Reading mutations in a minibinder against RNA ligase

The target is RNA ligase, possibly a single domain of it: MTAAGDGGDDHDTDGMIALLPTAEDAKRLAVGDVSVEELHLTLAYLPDVTAFTESTQSAFLAEMARWASRTPRISGEVNGAGNLGGGVAVWLVNAPGLTDRRSGLVDWMESDADEQVEMPAVSHDFDGFLPHITYASGGVTPGDPIPGVYGPVTFDRLRVSLRGKHTDVPLGSTDGISGRQTETPETRSAVA

The starting design is a 63-residue minibinder: MKYFLVVKLKYKNGNGEEDEATFVFPADSPIDALDMAADLTDKFSKFMNVLELEIEFKAKEYE

Co-folded model of the target and the binder:
Amino acid sequence: MTAAGDGGDDHDTDGMIALLPTAEDAKRLAVGDVSVEELHLTLAYLPDVTAFTESTQSAFLAEMARWASRTPRISGEVNGAGNLGGGVAVWLVNAPGLTDRRSGLVDWMESDADEQVEMPAVSHDFDGFLPHITYASGGVTPGDPIPGVYGPVTFDRLRVSLRGKHTDVPLGSTDGISGRQTETPETRSAVA
Amino acid sequence: MKYFLVVKLKYKNGNGEEDEATFVFPADSPIDALDMAADLTDKFSKFMNVLELEIEFKAKEYE
Repeated sequence: MTAAGDGGDDHDTDGMIALLPTAEDAKRLAVGDVSVEELHLTLAYLPDVTAFTESTQSAFLAEMARWASRTPRISGEVNGAGNLGGGVAVWLVNAPGLTDRRSGLVDWMESDADEQVEMPAVSHDFDGFLPHITYASGGVTPGDPIPGVYGPVTFDRLRVSLRGKHTDVPLGSTDGISGRQTETPETRSAVA
Repeated sequence: MKYFLVVKLKYKNGNGEEDEATFVFPADSPIDALDMAADLTDKFSKFMNVLELEIEFKAKEYE
């Protein structure tokens, strides 16, 4: 969901690249009508992805998966809340380094005139990047801070949505050490 | 005592139309709120074409 709400979303034509909060953080932040599974921090809105063929779409998704694999989990803080034009309620996120990572992604997507990978146009409806998570349709009246919501948030997946279809890719480790079997215990209970 | 900033913006959106936004930011102390106001002014100026920016500091005793 973009900050523009319903009017900017066209499932037949558009796309989005976004970060997803961990399930635990999403549960804490989903206090409005946006579900845990739909909470996201948009990195780029793509107004028109209809030029993709199947092969160029697959190549684009592969490039996004590579970007995700090179991007560690992103830690930040929900430090503000309010409404953003068009009547949506948002959590504001402060995450060190995120603006630079987003700028690198967008710059790479827009520099493809010298490369052979077709990239869809990125929306520039705003001059810059204000990290936020839409949590409700309709605005909020400014008032007291909401206790229990502010504080740490971690993003662990990249979502690429193309024409309403989501592809979720884990953010990566920058280190190959996790190749050991310590993450898959043999005696682990199936209990959640 | 709870401290927070209320930030109100008028800005020009991507269609060239004026729009508004309002945000609330909790602060740990009045000194933290002053630092936050400077940072928020910088962030919002970089995010959007800001026409008006108003930051109001509030202190409220909660029951």

The binder's second strand pairs with target strand N79 to L84, near target L92, while its helix and the following loop meet target loop F126 to L130. All structures and binding outcomes here are computed, with no experimental measurement. Every mutation is in the binder, and each design is made from and compared with the best design so far.

How do G14H and N15R affect affinity? Predicted affinity increases, and both are carried forward. Loop residue G14 grazes target D125, and histidine also brushes H124. Position 15 makes no lasting contact either way, so the contacts do little to explain the gain.

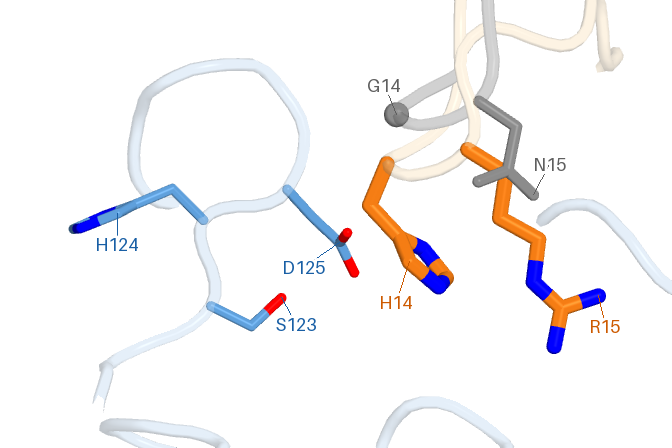
G14H and N15R near target S123, H124 and D125, with old side chains gray, new ones orange and target residues blue. Only one of the repeated predictions is pictured each time, with dashes for its possible hydrogen bonds; the description keeps to bonds found in a majority of the models.

Would A21G with F25Y be worth keeping? Not especially; predicted binding barely changes, and neither is kept. On the second strand, glycine gives up alanine's packing against target L84. Tyrosine preserves the aromatic ring and its contacts with target N79, G80 and L92.

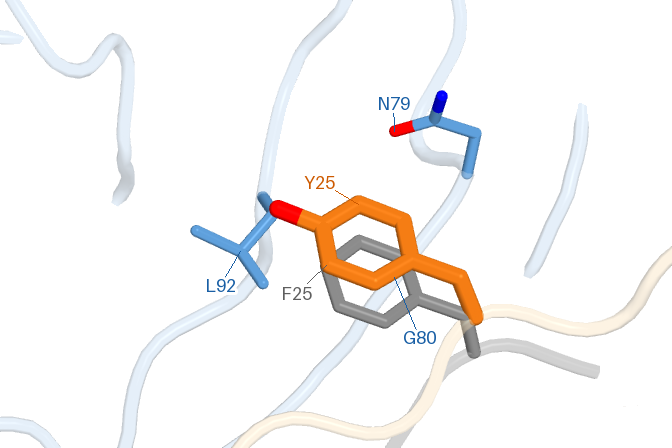
F25Y beside target N79, G80 and L92.

Would you expect F23Y and P26R to help engagement? No, they should plainly hinder it, by prediction. Second-strand Y23 loses phenylalanine's contacts with target A81 and V90, perhaps because a hydroxyl suits this nonpolar patch poorly. R26 gains a backbone hydrogen bond to target N79 but loses P145.

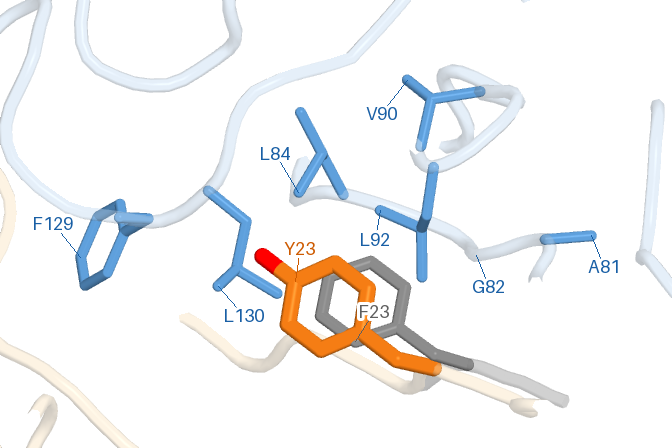
F23Y among target A81, L84, V90, L92 and L130.

With F44L and K60W, does the binder hold on any differently? Yes, its modelled hold weakens. On the helix, leucine misses target L130, which phenylalanine reaches. On the third strand, tryptophan cannot replace lysine's salt bridge to target D144. Either loss could matter.

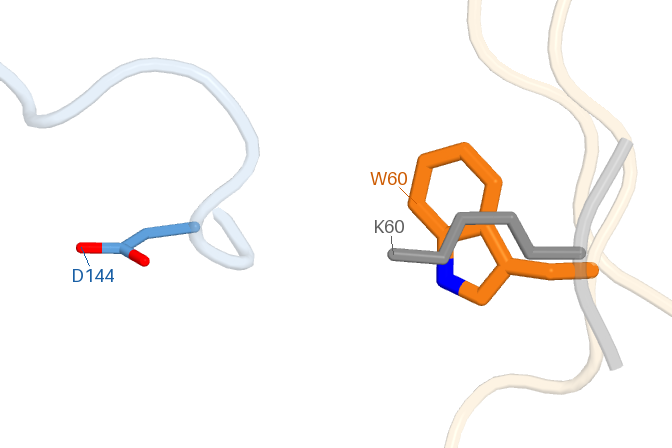
K60W near target D144.

Should F23W with P26E count as a gain in binding? No, predicted binding falls sharply. F23 lies against target L84, V90, L92 and L130, and P26 against P145 and Y150, but the variant cannot be placed reliably. Tryptophan's bulk or glutamate's charge may be responsible.

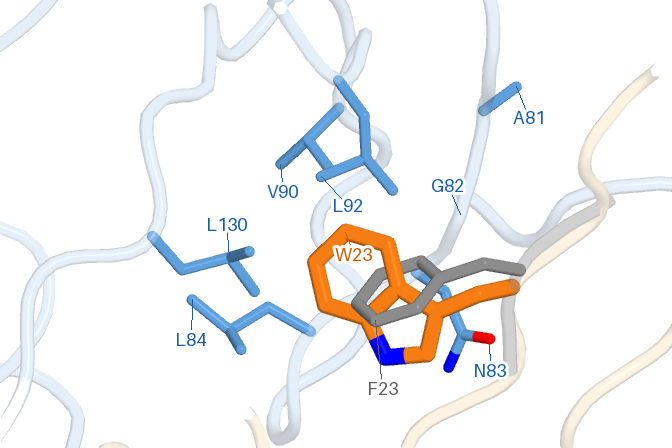
F23W with target L84, V90, L92 and L130.

Is it true that F25Y and M48G would impair recognition? No, predicted recognition improves, and both are carried forward. Y25 retains target N79, G80 and L92, while loop residue 48 loses its packing and hydrogen bond with target D127. The contacts leave this gain unexplained.

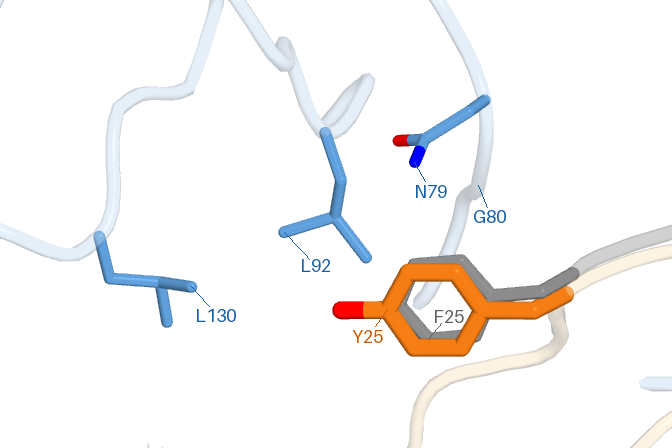
F25Y alongside target N79, G80, L92 and L130.

What do F47M and Y62A do to affinity? They have no discernible predicted effect and are set aside. Loop residue F47 rests on target F129 and L130, whereas methionine only skims F126 to G128, suggesting the ring is dispensable. Position 62 stays clear of the target.

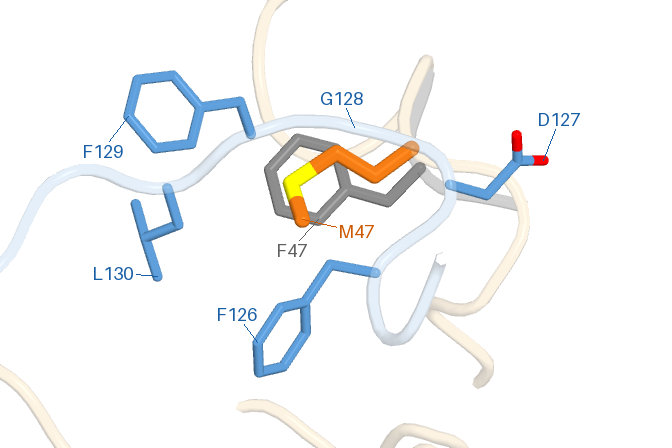
F47M beside target loop F126 to L130.

If F4Y and F23Y were adopted, would they be worth keeping? No, computed binding declines. On the first strand, position 4 trades packing against target G143 for a glancing touch of D144. Y23 loses target L84. Tyrosine at 23 has again accompanied a decline, though never alone.

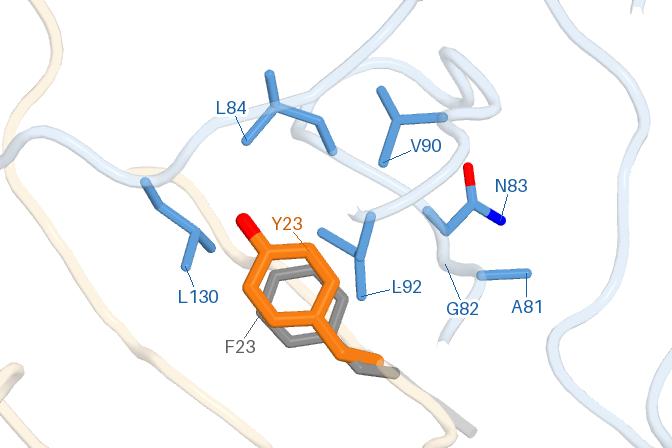
F23Y facing target G82, L84, L92 and L130.

Should D19E and E20D help the binder engage? No, modelled engagement seems unaffected, so neither is kept. These second-strand swaps change length while preserving charge. Position 19 still lies against target G85, and position 20 keeps its backbone hydrogen bond to it.

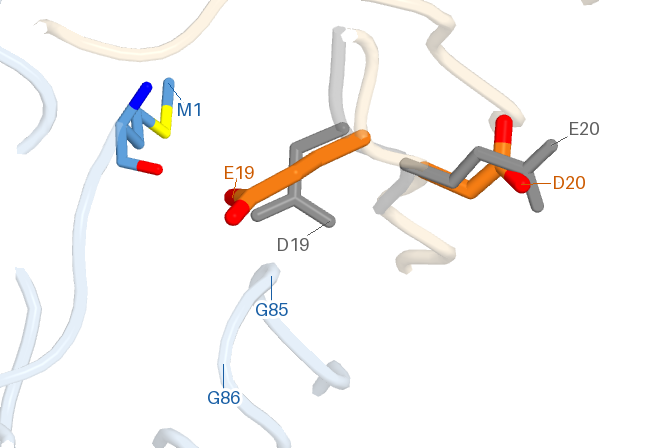
D19E and E20D near target M1, G85 and G86.

If we swap in V24N and K43P, does the hold change? Yes, the binder is predicted to lose grip. Asparagine keeps the backbone bond to target A81 but loses valine's packing against P142 and G143, and binder E20 loses its bond to target G85. Position 43 has only slight contact either way, but proline may disturb its helix.

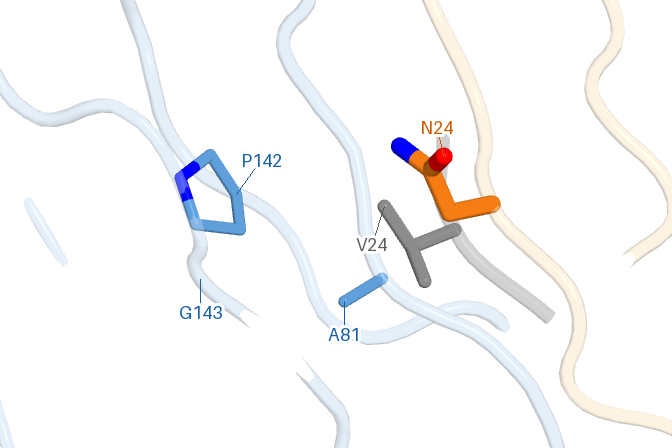
V24N beside target A81, P142 and G143.

Is E20L with A21E a gain-of-binding variant? No, it loses predicted binding. E21 still meets target L84 and adds a hydrogen bond to the G85 backbone, but binder positions 20 and 11 both lose theirs to G85. The new bond apparently does not compensate.

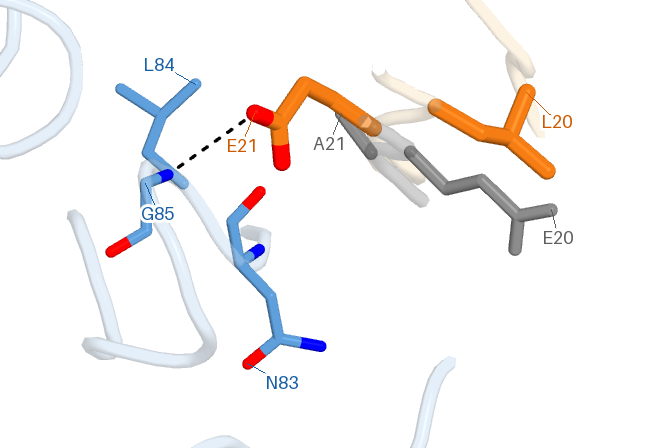
E20L and A21E along target N83, L84 and G85.

F4W and K43S would impair recognition: true? Not true; computed recognition stays steady, and neither is retained. Position 4 shifts from target G143 to D144 and P145, and binder K2 gains a salt bridge to target D144. Serine drops lysine's faint contact with target F129 and L130. Added contacts need not bring an advantage.

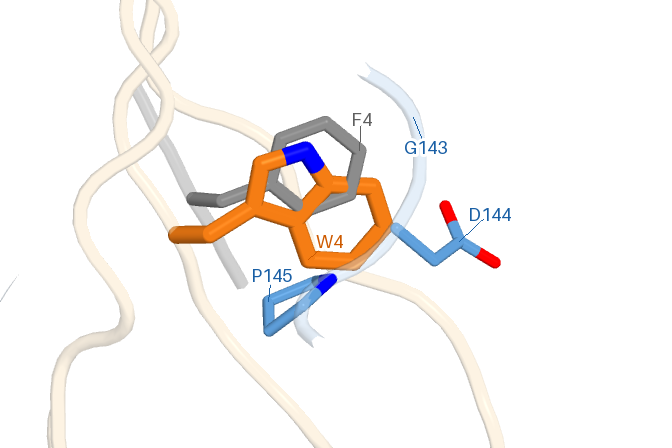
F4W near target G143, D144 and P145.

How does affinity respond to F23L and F47M? It is predicted to increase, and both are carried forward. Leucine keeps target L92 and L130 while giving up G82 and L84, and methionine moves from target F129 and L130 to G128. F47M changed little earlier, which hints that the smaller nonpolar side chain at 23 helps, though neither mutation is isolated.

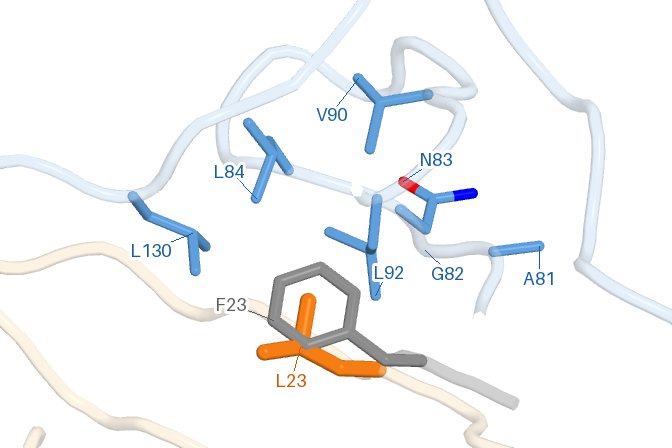
F23L among target G82, L84, L92 and L130.

Would L23K and Y62H be worth adopting? No, predicted binding drops steeply, and no dependable complex emerges. Y62 has no settled target contact, whereas L23 sits against target L92 and L130. Burying lysine's charge among those leucines is the likelier problem.

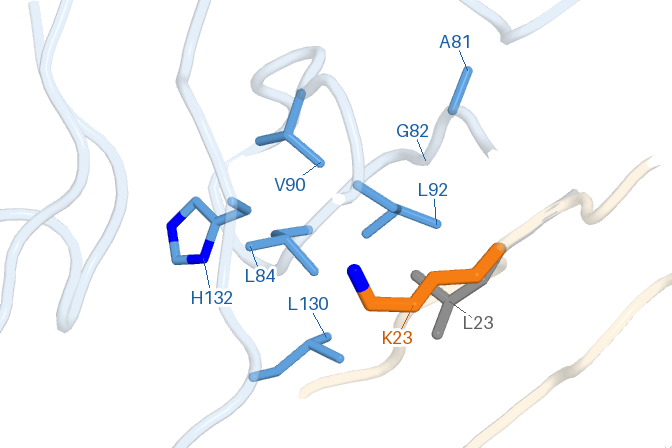
L23K, overlaid on the earlier design's pose, near target V90, L92 and L130.

Would you expect A21L and L23I to aid engagement? No, they are expected to hinder it severely. L21 meets target L84, as alanine does. Isoleucine keeps target L92 and gains G82 but loses L130. Its branching close to the backbone may fit poorly, or leucine may crowd position 21.

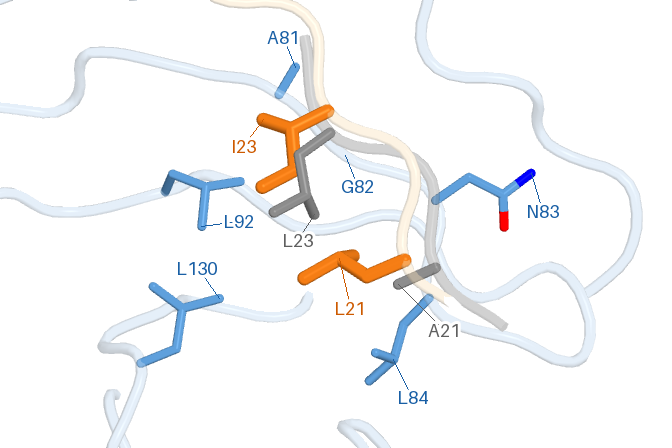
A21L and L23I beside target G82, L84, L92 and L130.

Does the binder hold differently with E20D and A21G? Yes, it holds better in the model, and both are carried forward. Position 20 loses its backbone bond to target G85, and both residues now only brush N83 and L84. However, binder Y11 gains target L84, and binder H14 gains target T2 and Y45. Smaller residues may let these neighbors settle closer. Each mutation appeared earlier in a neutral pair, so context seems to matter.

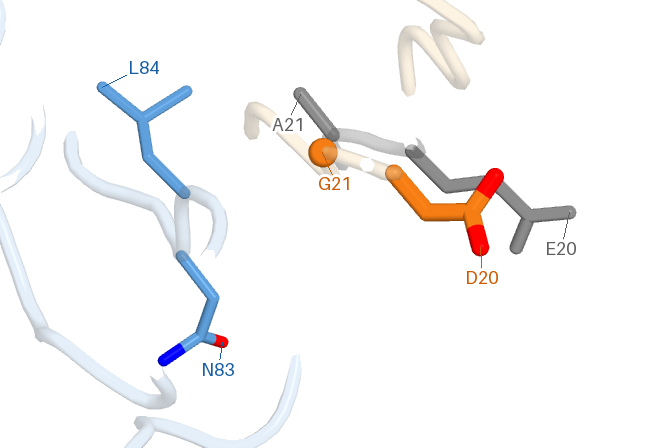
E20D and A21G next to target N83 and L84.

Should L9R with K43H be considered a gain in binding? No, the predicted loss is large. First-strand L9 rests against target M1, a contact that charged arginine loses. Binder Y11, H14 and L23 also lose target M1, T2 and L130, respectively. Position 43 is marginal before and after, making the loss of leucine the likelier cause.

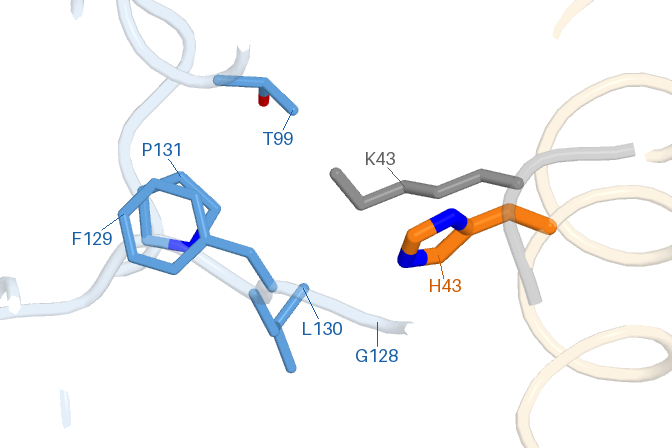
K43H near target G128, F129, L130 and P131.

The best design overall carries G14H, N15R, E20D, A21G, F23L, F25Y, F47M and M48G. Its predicted binding is far better than the starting design's, with a confidently modelled interface: MKYFLVVKLKYKNHRGEEDDGTLVYPADSPIDALDMAADLTDKFSKMGNVLELEIEFKAKEYE

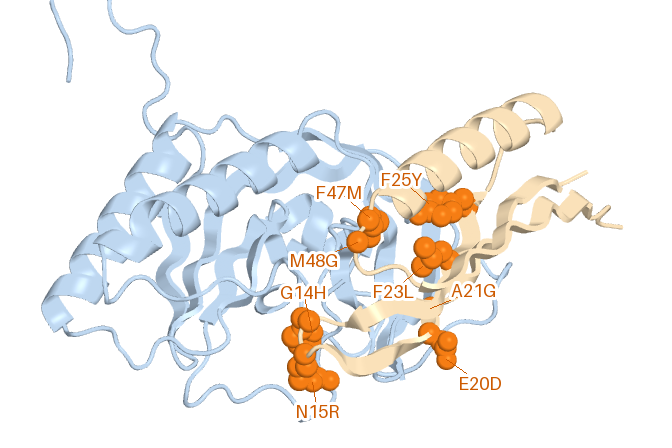
The final complex, with the target pale blue, the binder pale orange and side chains changed from the start as orange spheres.

For this target, the predictions favor a paired strand, with binder T22 and V24 hydrogen bonding to the backbone of target N83 and A81. Around it they favor leucine at 23 against target L92 and L130, valine at 24 against P142, an aromatic ring at 25 against N79 and L92, and proline at 26 against Y150. Small residues suit 20 and 21. Binder F44 covers target L130, while binder L9 and Y11 meet target M1. In the final model, binder H14 hydrogen bonds to target D9, and binder R15 forms salt bridges with target D6 and D9.

Because the mutations came in pairs, individual preferences remain inferences. The predictions argue against tyrosine, tryptophan, lysine and possibly isoleucine at 23, larger side chains at 21, charge at 9 or 26, and giving up the nonpolar contacts at 24 and 44.